Changing a nanobody against a DUF1654 domain-containing protein

The target is a DUF1654 domain-containing protein from the Azotobacter group.

Target sequence: MSFRAPVISHQNQISSYHRLVRRINHQVLSSPKAMAERQAILAPGPRDYPEDWERLLGEIEESDNVEMTRREDGSIHIRWSWPEQ

Starting nanobody, numbered sequentially along its chain: QVQLQESGGGLVQPGGSLRLSCAASGFTFGSNEMNWVRQAPGEGREWVSSIDDAGTKMYYADSVKGRFTIARDNVKNTLYLLMDSLKSDDTAVYYCARFQLVSGDGRRGSFSWGQGTQVTVSS

Predicted starting complex, target first:
């Protein structure tokens, strides 16, 4: 007896980087603690490509309202501010 | 480009209700997570509530959970905050916000806000 997993055959799959960006933005949104404290710990998942992760860190580093600190385990701590307009 | 315009604020007695609205334009509203943030006199801005792009997952600060309801209408590009059982501590300017930590397209992440709508809860 065999189990068949769903097959994804569409050429329109979201890029790996877009998938990472969506996951990270959603991780923060879905955490009331992160949103209330304006901080979060972010880490690459087991299926993320290292080059996508470095690209993500580059985008975060360019943000005017976000401070980023790299941690020993490869994760990052971010803190942001709610700008006054 | 991004424009957010809040409305529906006012003066209300404790225990009262208000419905805030936010008209959005200049971006693809239905593809964006949206937020309410408030600022009480003399204080910093405080996150209130968030809603996902589809309007199926909603998140609330502990201080408003059970009293406030966030909702959206992706056809009318409008975000809502239904506020019940209002308390004096809810007095604040309420802002509709798009929070974007990472844009994903090479542009900087950004915070977009409306001008806010005043909610005053007093007898």
């Amino acid at each position: 007896m065999s189990f068949r997993a769903p097959v994804i055959s569409h050429q329109n799959q979201i890029s790996s980087y877009h998938r990472l960006v969506r996951r990270i933005n959603h991780q923060v949104l879905s955490s009331p603690k992160a949103m209330a404290e304006r901080q979060a710990i972010l880490a690459p998942g087991p299926r993320d490509y290292p080059e996508d992760w470095e690209r993500l860190l580059g985008e975060i580093e360019e943000s005017d309202n976000v401070e980023m600190t790299r941690r020993e385990d490869g994760s990052i701590h971010i803190r942001w501010s709610w700008p006054e307009q | 480009q991004v424009q957010l315009q809040e409305s529906g604020g006012g003066l209300v007695q404790p225990g009262g209700s208000l419905r805030l609205s936010c008209a959005a334009s200049g971006f693809t509203f239905g593809s964006n997570e949206m937020n309410w943030v408030r600022q009480a006199p003399g204080e910093g801005r405080e996150w209130v509530s968030s809603i996902d792009d589809a309007g199926t997952k909603m998140y609330y600060a502990d201080s408003v959970k059970g009293r406030f309801t966030i909702a959206r209408d992706n056809v009318k590009n409008t975000l809502y905050l239904l506020m019940d059982s209002l308390k004096s501590d809810d007095t604040a300017v309420y802002y509709c916000a798009r929070f974007q930590l990472v844009s994903g397209d090479g542009r900087r992440g950004s915070f977009s806000w409306g001008q806010g709508t005043q909610v005053t809860v007093s007898s």

Structures and outcomes alike are computed rather than measured, so every verdict on binding is a prediction.

Do V102H and R108Y together make the starting design a better or a worse binder? A worse one, by prediction. In CDR3, Val102 rests against the target's Val21, Leu56, Glu59 and Ile60, and its backbone hydrogen-bonds to target Asn25. Histidine bonds to Glu59 but gives up Leu56, Ile60 and Asn25, suggesting a poor fit for a larger, polar ring. Tyr108 finds no lasting partner, whereas Arg108 engages the target's Glu62 and Asp64. The starting sequence remains the working design.

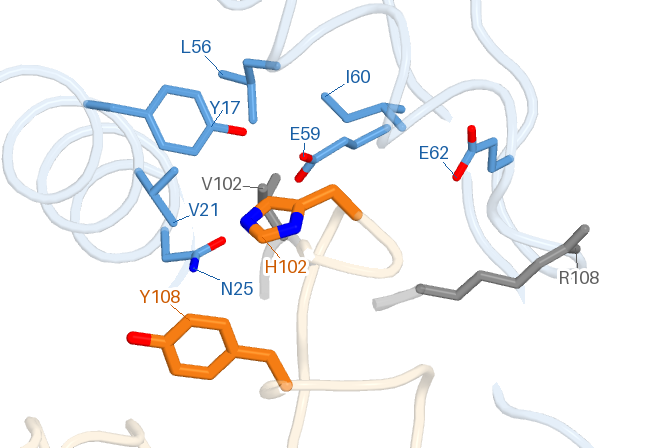
V102H and R108Y near target Val21, Leu56, Glu59 and Glu62, with old side chains gray, new ones orange and target residues blue. These views use one predicted model apiece and draw its polar contacts as dashes; some don't hold up in repeat predictions, and the text doesn't count them.

Might the variant with E33H and L101I be expected to bind more poorly? No, it is predicted to bind better. Ile101 in CDR3 keeps the backbone bond to target Asn25 and the contact with Ile78, while trading the target's Val66 for Val28, Ile60 and Trp80. Isoleucine branches closer to the backbone than leucine, which may suit this hydrophobic patch. In CDR1, His33 stays against target Leu29 but loses the glutamate's hydrogen bond to target His26. Neither change can be credited alone, and both enter the working design.

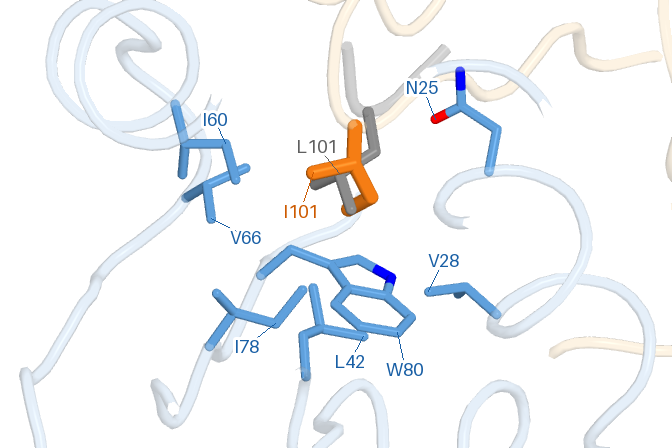
L101I among target Asn25, Val28, Ile60, Val66, Ile78 and Trp80.

Is predicted binding increased, decreased or unchanged by S50M and G106Y? Decreased. Met50 in CDR2 reaches the target's Ser30 as well as Leu29, and Tyr106 in CDR3 leans on target Glu59, which glycine only grazes. However, the binder's Val37 and Trp47 part from target Trp82 and Ala36, respectively, and its Gly104 loses a backbone bond to target His18. The added bulk may unsettle other parts of the interface. Neither change is kept.

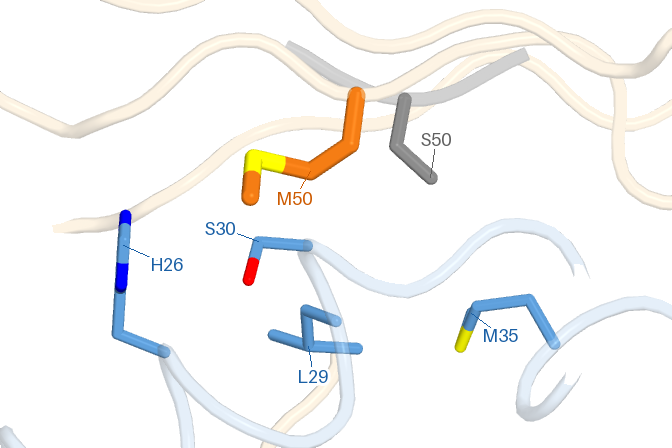
S50M beside target His26, Leu29, Ser30 and Met35.

Is binding expected to be lower or higher after N35D and G104S? Lower. The backbone of binder Gly104 hydrogen-bonds to the target's His18 and Glu59. Serine makes neither bond, and neighboring Ser103 also lets go of Glu59, perhaps because the loop needs a shape that glycine adopts more easily. Binder residue 35 only brushes target Leu29 and Met35 in either form, though a charge could be unwelcome near those nonpolar side chains. The working design stands.

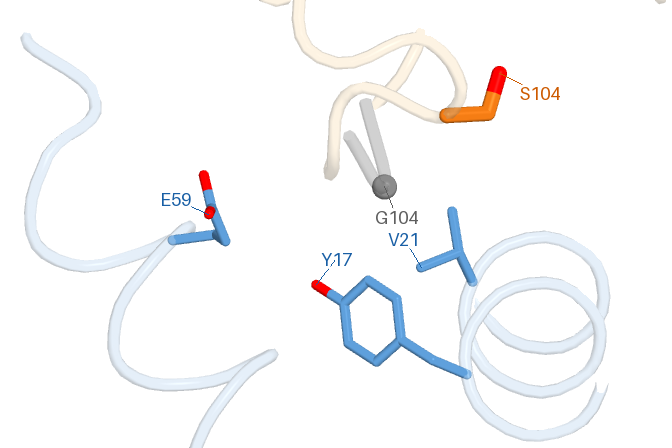
G104S with target Tyr17, Val21 and Glu59.

Would H33Y and Q100L make the nanobody worse at binding or better? Better, according to the prediction. Tyr33 keeps the contact with target Leu29 and restores a hydrogen bond to target His26, offering both a broad ring and a hydroxyl with long reach. Leu100 in CDR3 settles against target Asn25, which glutamine scarcely meets. Binder Phe99 also picks up Leu29, although the binder's Val37, Arg45 and Ser50 lose some packing. Both changes are carried forward, with their separate shares unknown.

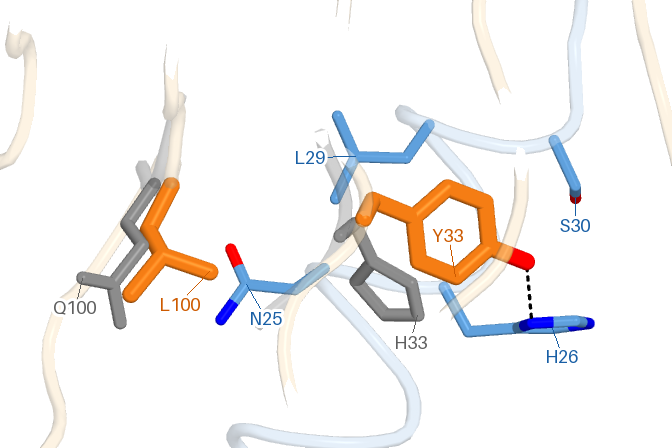
H33Y and Q100L beside target Asn25, His26, Leu29 and Ser30.

Do Y33T and I101L yield a better or a worse binder? A far worse one is predicted. Thr33 still touches target Leu29 but makes no bond to His26. Leu101 returns to the target's Val66 and abandons Val28, Ile60 and Trp80, while binder Leu100 comes away from target Asn25. A shorter reach in CDR1 and a poorer hydrophobic fit in CDR3 may both contribute, and the pair is dropped.

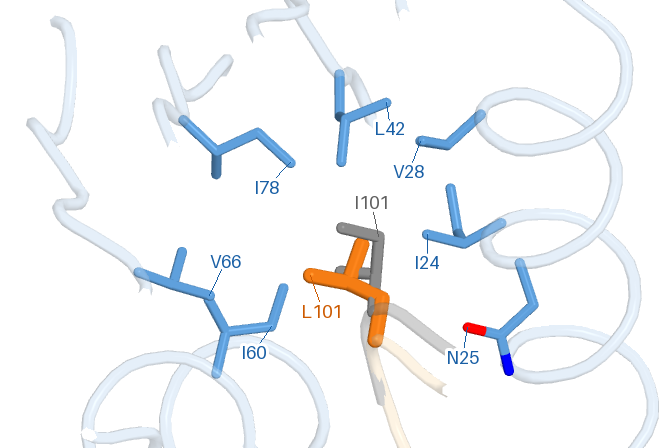
I101L among target Val28, Ile60, Val66 and Ile78.

Might I101L combined with G104L be expected to bind more poorly? Yes, weaker binding is expected. Leu101 holds on to target Asn25 and Ile78 but again loses Val28, Ile60 and Trp80. Leu104 gains packing against the target's Tyr17, His18 and Val21 at the price of the glycine's backbone bond to Glu59. The new surface apparently does not repay these losses, so the binder keeps Ile101 and Gly104.

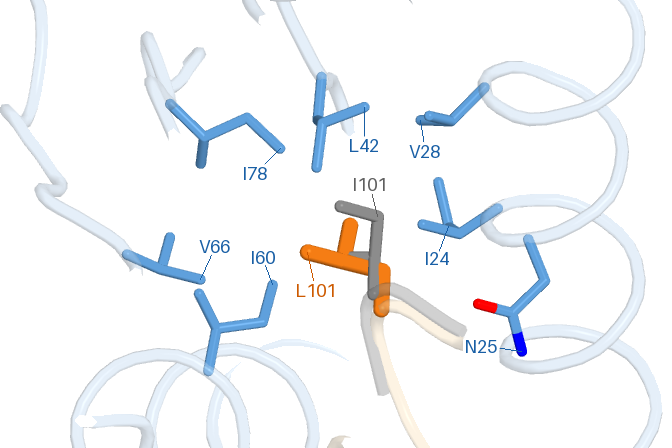
I101L with target Asn25, Val28, Ile60 and Ile78.

How should the predicted effect of L100P on binding be classed? As a decrease. Proline gives up the leucine's contact with target Asn25 and only skims target Ser63. The binder's Tyr33 also loses its bond to target His26, and its Trp47 leaves target Pro32 and Ala36. Proline restricts the backbone, so it may bend CDR3 in a way that alters how the nanobody sits. Leucine stays.

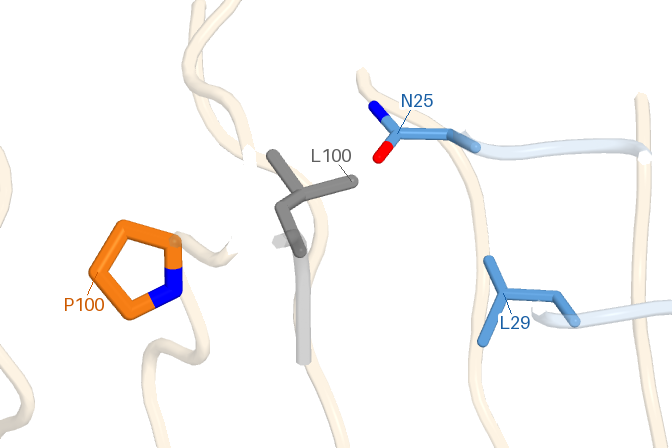
L100P near target Asn25 and Leu29.

Is modeled binding lower or higher after Y33S? Lower. Serine remains against target Leu29, but the hydrogen bond to target His26 disappears. The binder's Tyr59 and Phe99 also lose touch with target Pro32 and Leu29, respectively. As a lone change, this suggests that a hydroxyl is not enough without a side chain long enough to deliver it. The working design retains tyrosine.

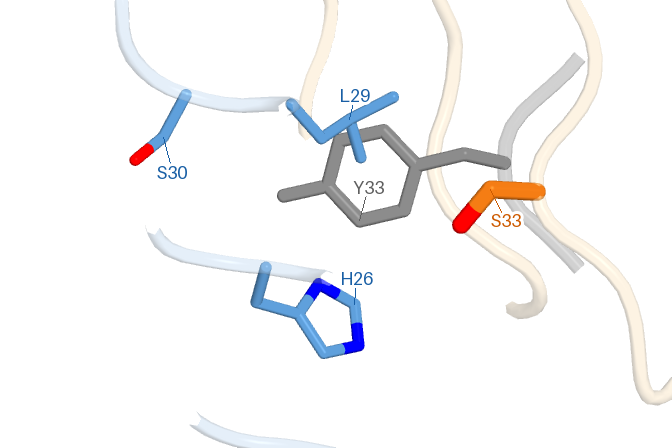
Y33S beside target His26, Leu29 and Ser30.

Hypothetically, would Y59L make binding worse or better? Neither, as it is predicted to stay about the same. Leucine at this CDR2 position lies against the target's Ser30 and Pro32 just as tyrosine does. The site seems to ask for nonpolar bulk, with no special need for a ring or hydroxyl. With no clear gain, the change is not adopted.

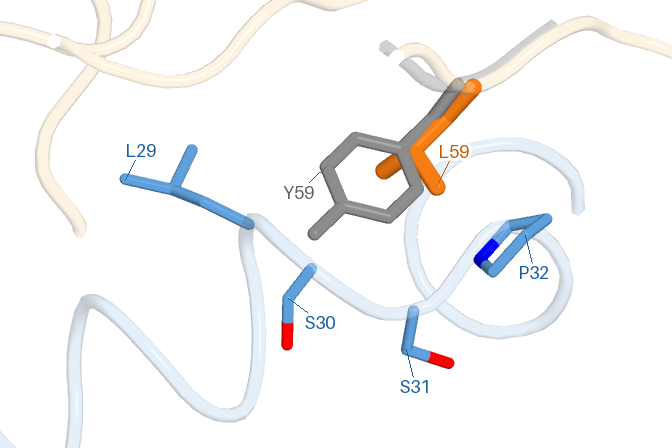
Y59L alongside target Leu29, Ser30, Ser31 and Pro32.

Is the nanobody a better or a worse binder with Y59D and I101N? Much worse, by prediction. Asn101 loses the backbone bond to target Asn25 and all the packing against the target's Val28, Ile60, Ile78 and Trp80. The nanobody shifts on the target, and its Asp59 leaves target Ser30 and Pro32 for a salt bridge with Arg22. Polar groups are probably poor substitutes at these packing sites, though the two effects cannot be separated. Both changes are discarded.

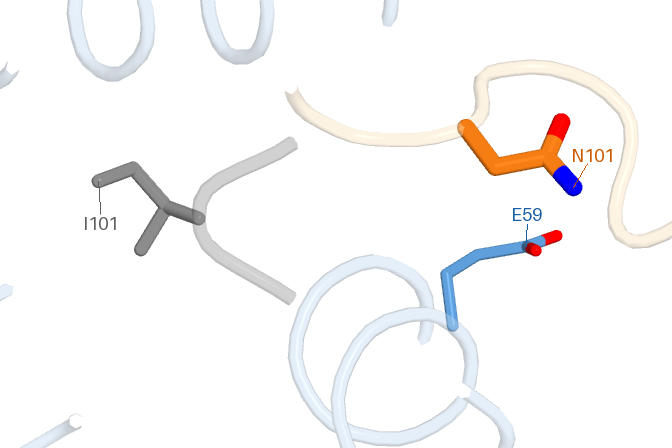
I101N near target Glu59, with the old binder laid onto the new pose.

Might V102T with S103R be expected to weaken binding? Yes, the prediction is weaker. Threonine has nearly the shape of valine, keeps the contacts with target Val21, Leu56 and Asn25, and adds a hydrogen bond to Glu59. Arg103, like the serine before it, hardly meets the target. These contacts explain little, although the binder's Trp47 and Tyr59 lose some packing, and burying a hydroxyl may carry a cost. The working design is unchanged.

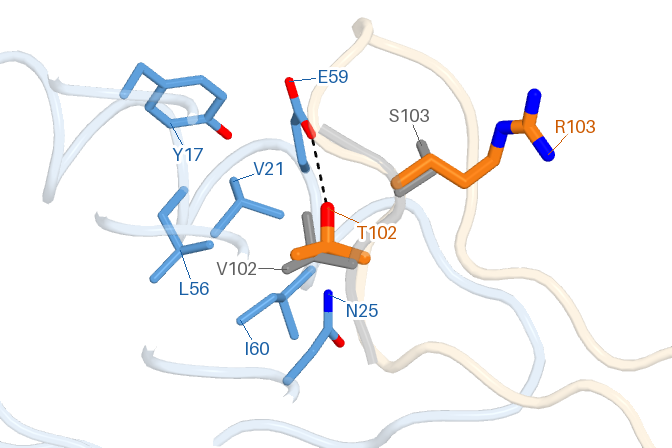
V102T and S103R near target Val21, Asn25, Leu56 and Glu59.

Does F111Y leave predicted binding increased, decreased or unchanged? Essentially unchanged. Either ring at this CDR3 position lies against the target's Asn65, Trp82 and Pro83. Tyrosine adds a hydrogen bond to the backbone of target Ser81 but loses contact with Trp80, plausibly an even trade. The binder keeps Phe111.

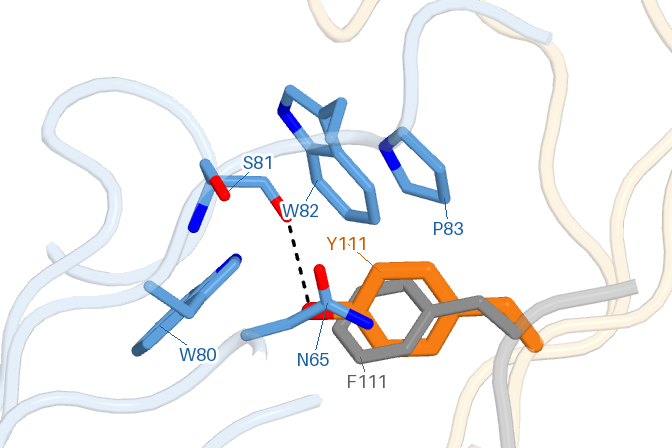
F111Y among target Asn65, Trp80, Ser81, Trp82 and Pro83.

Is binding predicted to be lower or higher after V102H alone? Lower. Histidine loses the valine's packing against target Val21 and Leu56 and its backbone bond to Asn25, leaving only a glancing contact with Glu59. Farther away, the binder's Tyr33 loses its bond to target His26 and its Trp47 leaves target Pro32 and Ala36. Histidine is thus unfavorable even without R108Y, probably because the site suits a compact nonpolar group. Valine stays.

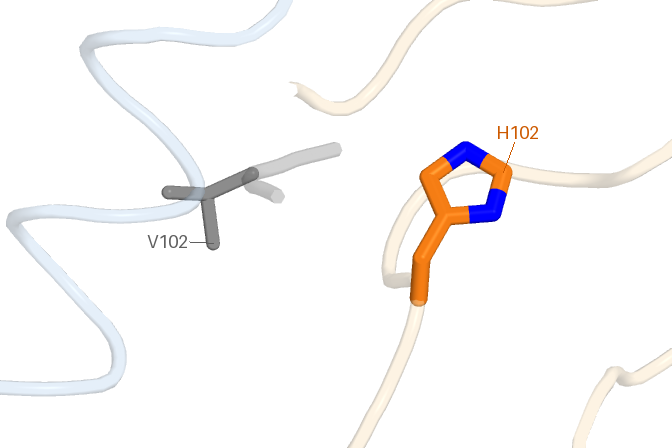
V102H with the old binder laid onto the new pose and no target residue close enough to be drawn.

Would S103T make the nanobody worse at binding or better? Neither, with comparable binding expected. Both serine and threonine sit at the very edge of contact with the target's Val21 and Glu59, so the extra methyl group seems to have little to act on. Serine remains in the working design.

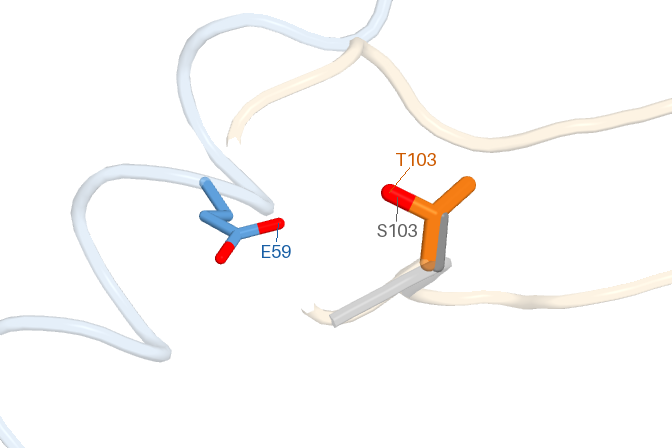
S103T beside target Glu59.

Does R108G turn the working design into a better or a worse binder? A better one is predicted. The arginine's salt bridge with target Asp64 goes, and the backbone of Gly108 bonds to target Glu59 instead. The binder's Ser103 and the backbone of its Asp105 also gain hydrogen bonds to Glu59, while its Ile101 slips away from target Ile60. Glycine's flexibility may let CDR3 curl around the glutamate, whose carboxylate is a good acceptor for backbone amides. This change is carried forward.

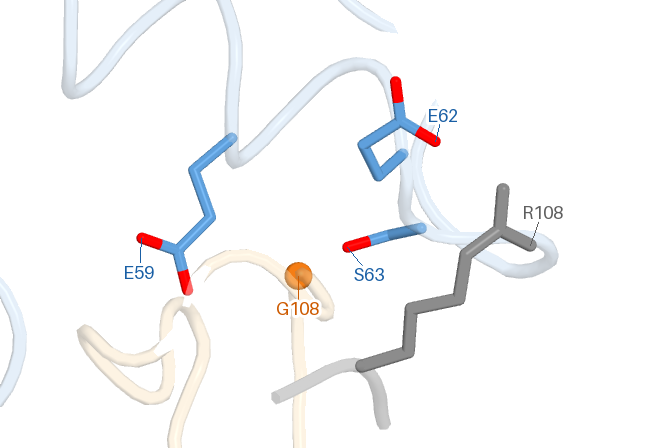
R108G near target Glu59, Glu62 and Ser63, with the old binder laid onto the new pose.

Might the variant with Y33N and G106S be expected to bind more poorly? Yes, poorer binding is expected. Asn33 retains target Leu29 but loses the bond to His26 and the contact with Ser30. Ser106 preserves its own backbone bond to target Glu59, yet the binder's Arg107 and Gly108 lose theirs. Asparagine may be too short, and serine may distort the turn around the glutamate. Neither is kept.

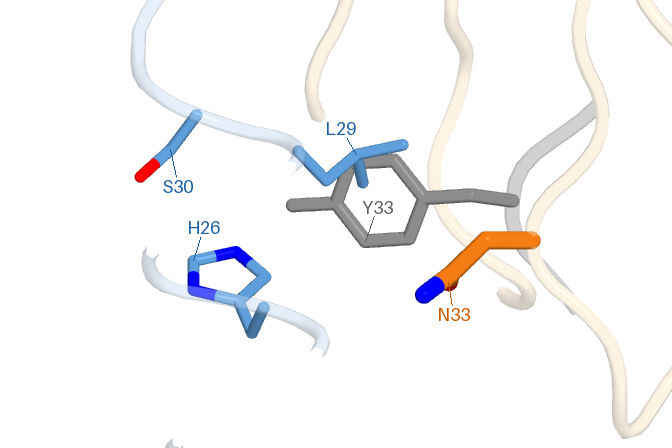
Y33N beside target His26, Leu29 and Ser30.

With V102T and G104H, is modeled binding increased, decreased or unchanged? Greatly decreased. His104 packs against and hydrogen-bonds to target His18, but the glycine's backbone bond to target Glu59 is gone. Thr102 now only grazes the target's Val21 and loses Leu56, Glu59 and Asn25, while binder Tyr33 parts from target His26 and Ser30. Threonine stays seated when paired with S103R, so replacing the glycine may be what dislodges it here. The pair is set aside.

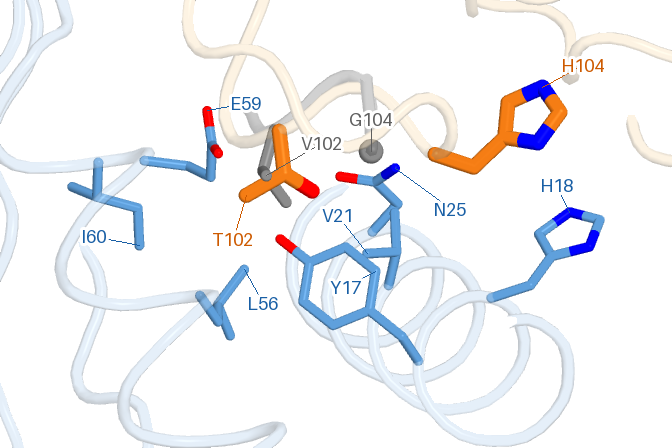
V102T and G104H among target His18, Val21, Asn25, Leu56 and Glu59.

The best design overall carries E33Y, Q100L, L101I and R108G. Its interface is modeled with confidence, and it is predicted to bind far better than the starting nanobody.

Final sequence: QVQLQESGGGLVQPGGSLRLSCAASGFTFGSNYMNWVRQAPGEGREWVSSIDDAGTKMYYADSVKGRFTIARDNVKNTLYLLMDSLKSDDTAVYYCARFLIVSGDGRGGSFSWGQGTQVTVSS

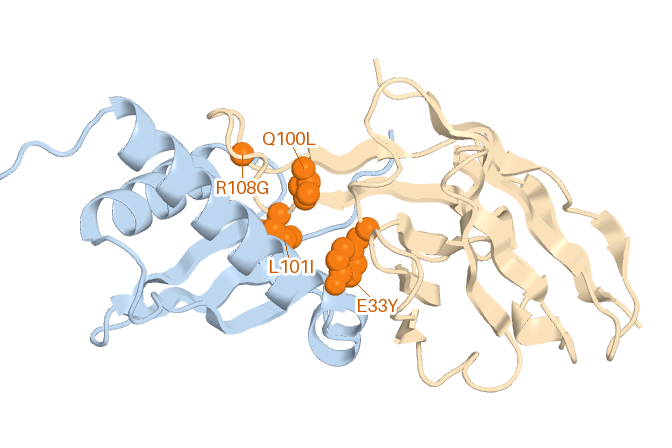
The whole final complex, with the target pale blue, the binder pale orange and the side chains that differ from the start as orange spheres.

What, then, does this target want from a binder? The predictions favor a hydrophobic stretch in CDR3, with Leu100 against target Asn25, Ile101 against target Ile78 and Trp80, and a compact Val102 against target Val21 and Leu56. The backbones of binder residues 101 and 102 also bond to Asn25. Beyond that stretch, they favor a glycine-rich turn, with binder residues 104 to 108 offering their backbone to target Glu59. In CDR1 they prefer tyrosine at 33, long enough to cover target Leu29 and bond to His26.

Binder position 59 tolerates tyrosine or leucine, 103 serine or threonine, and 111 phenylalanine or tyrosine. The binder's Arg45, Trp47, Phe99 and Trp113 complete the modeled interface around target Met35 and Trp82, but no variant tests them. The predictions disfavor short side chains at 33, proline at 100 and histidine at 102. On the evidence of paired changes only, they also disfavor leucine or asparagine at 101, threonine at 102, and replacing glycine at 104 or 106, even when the new side chain makes contacts of its own.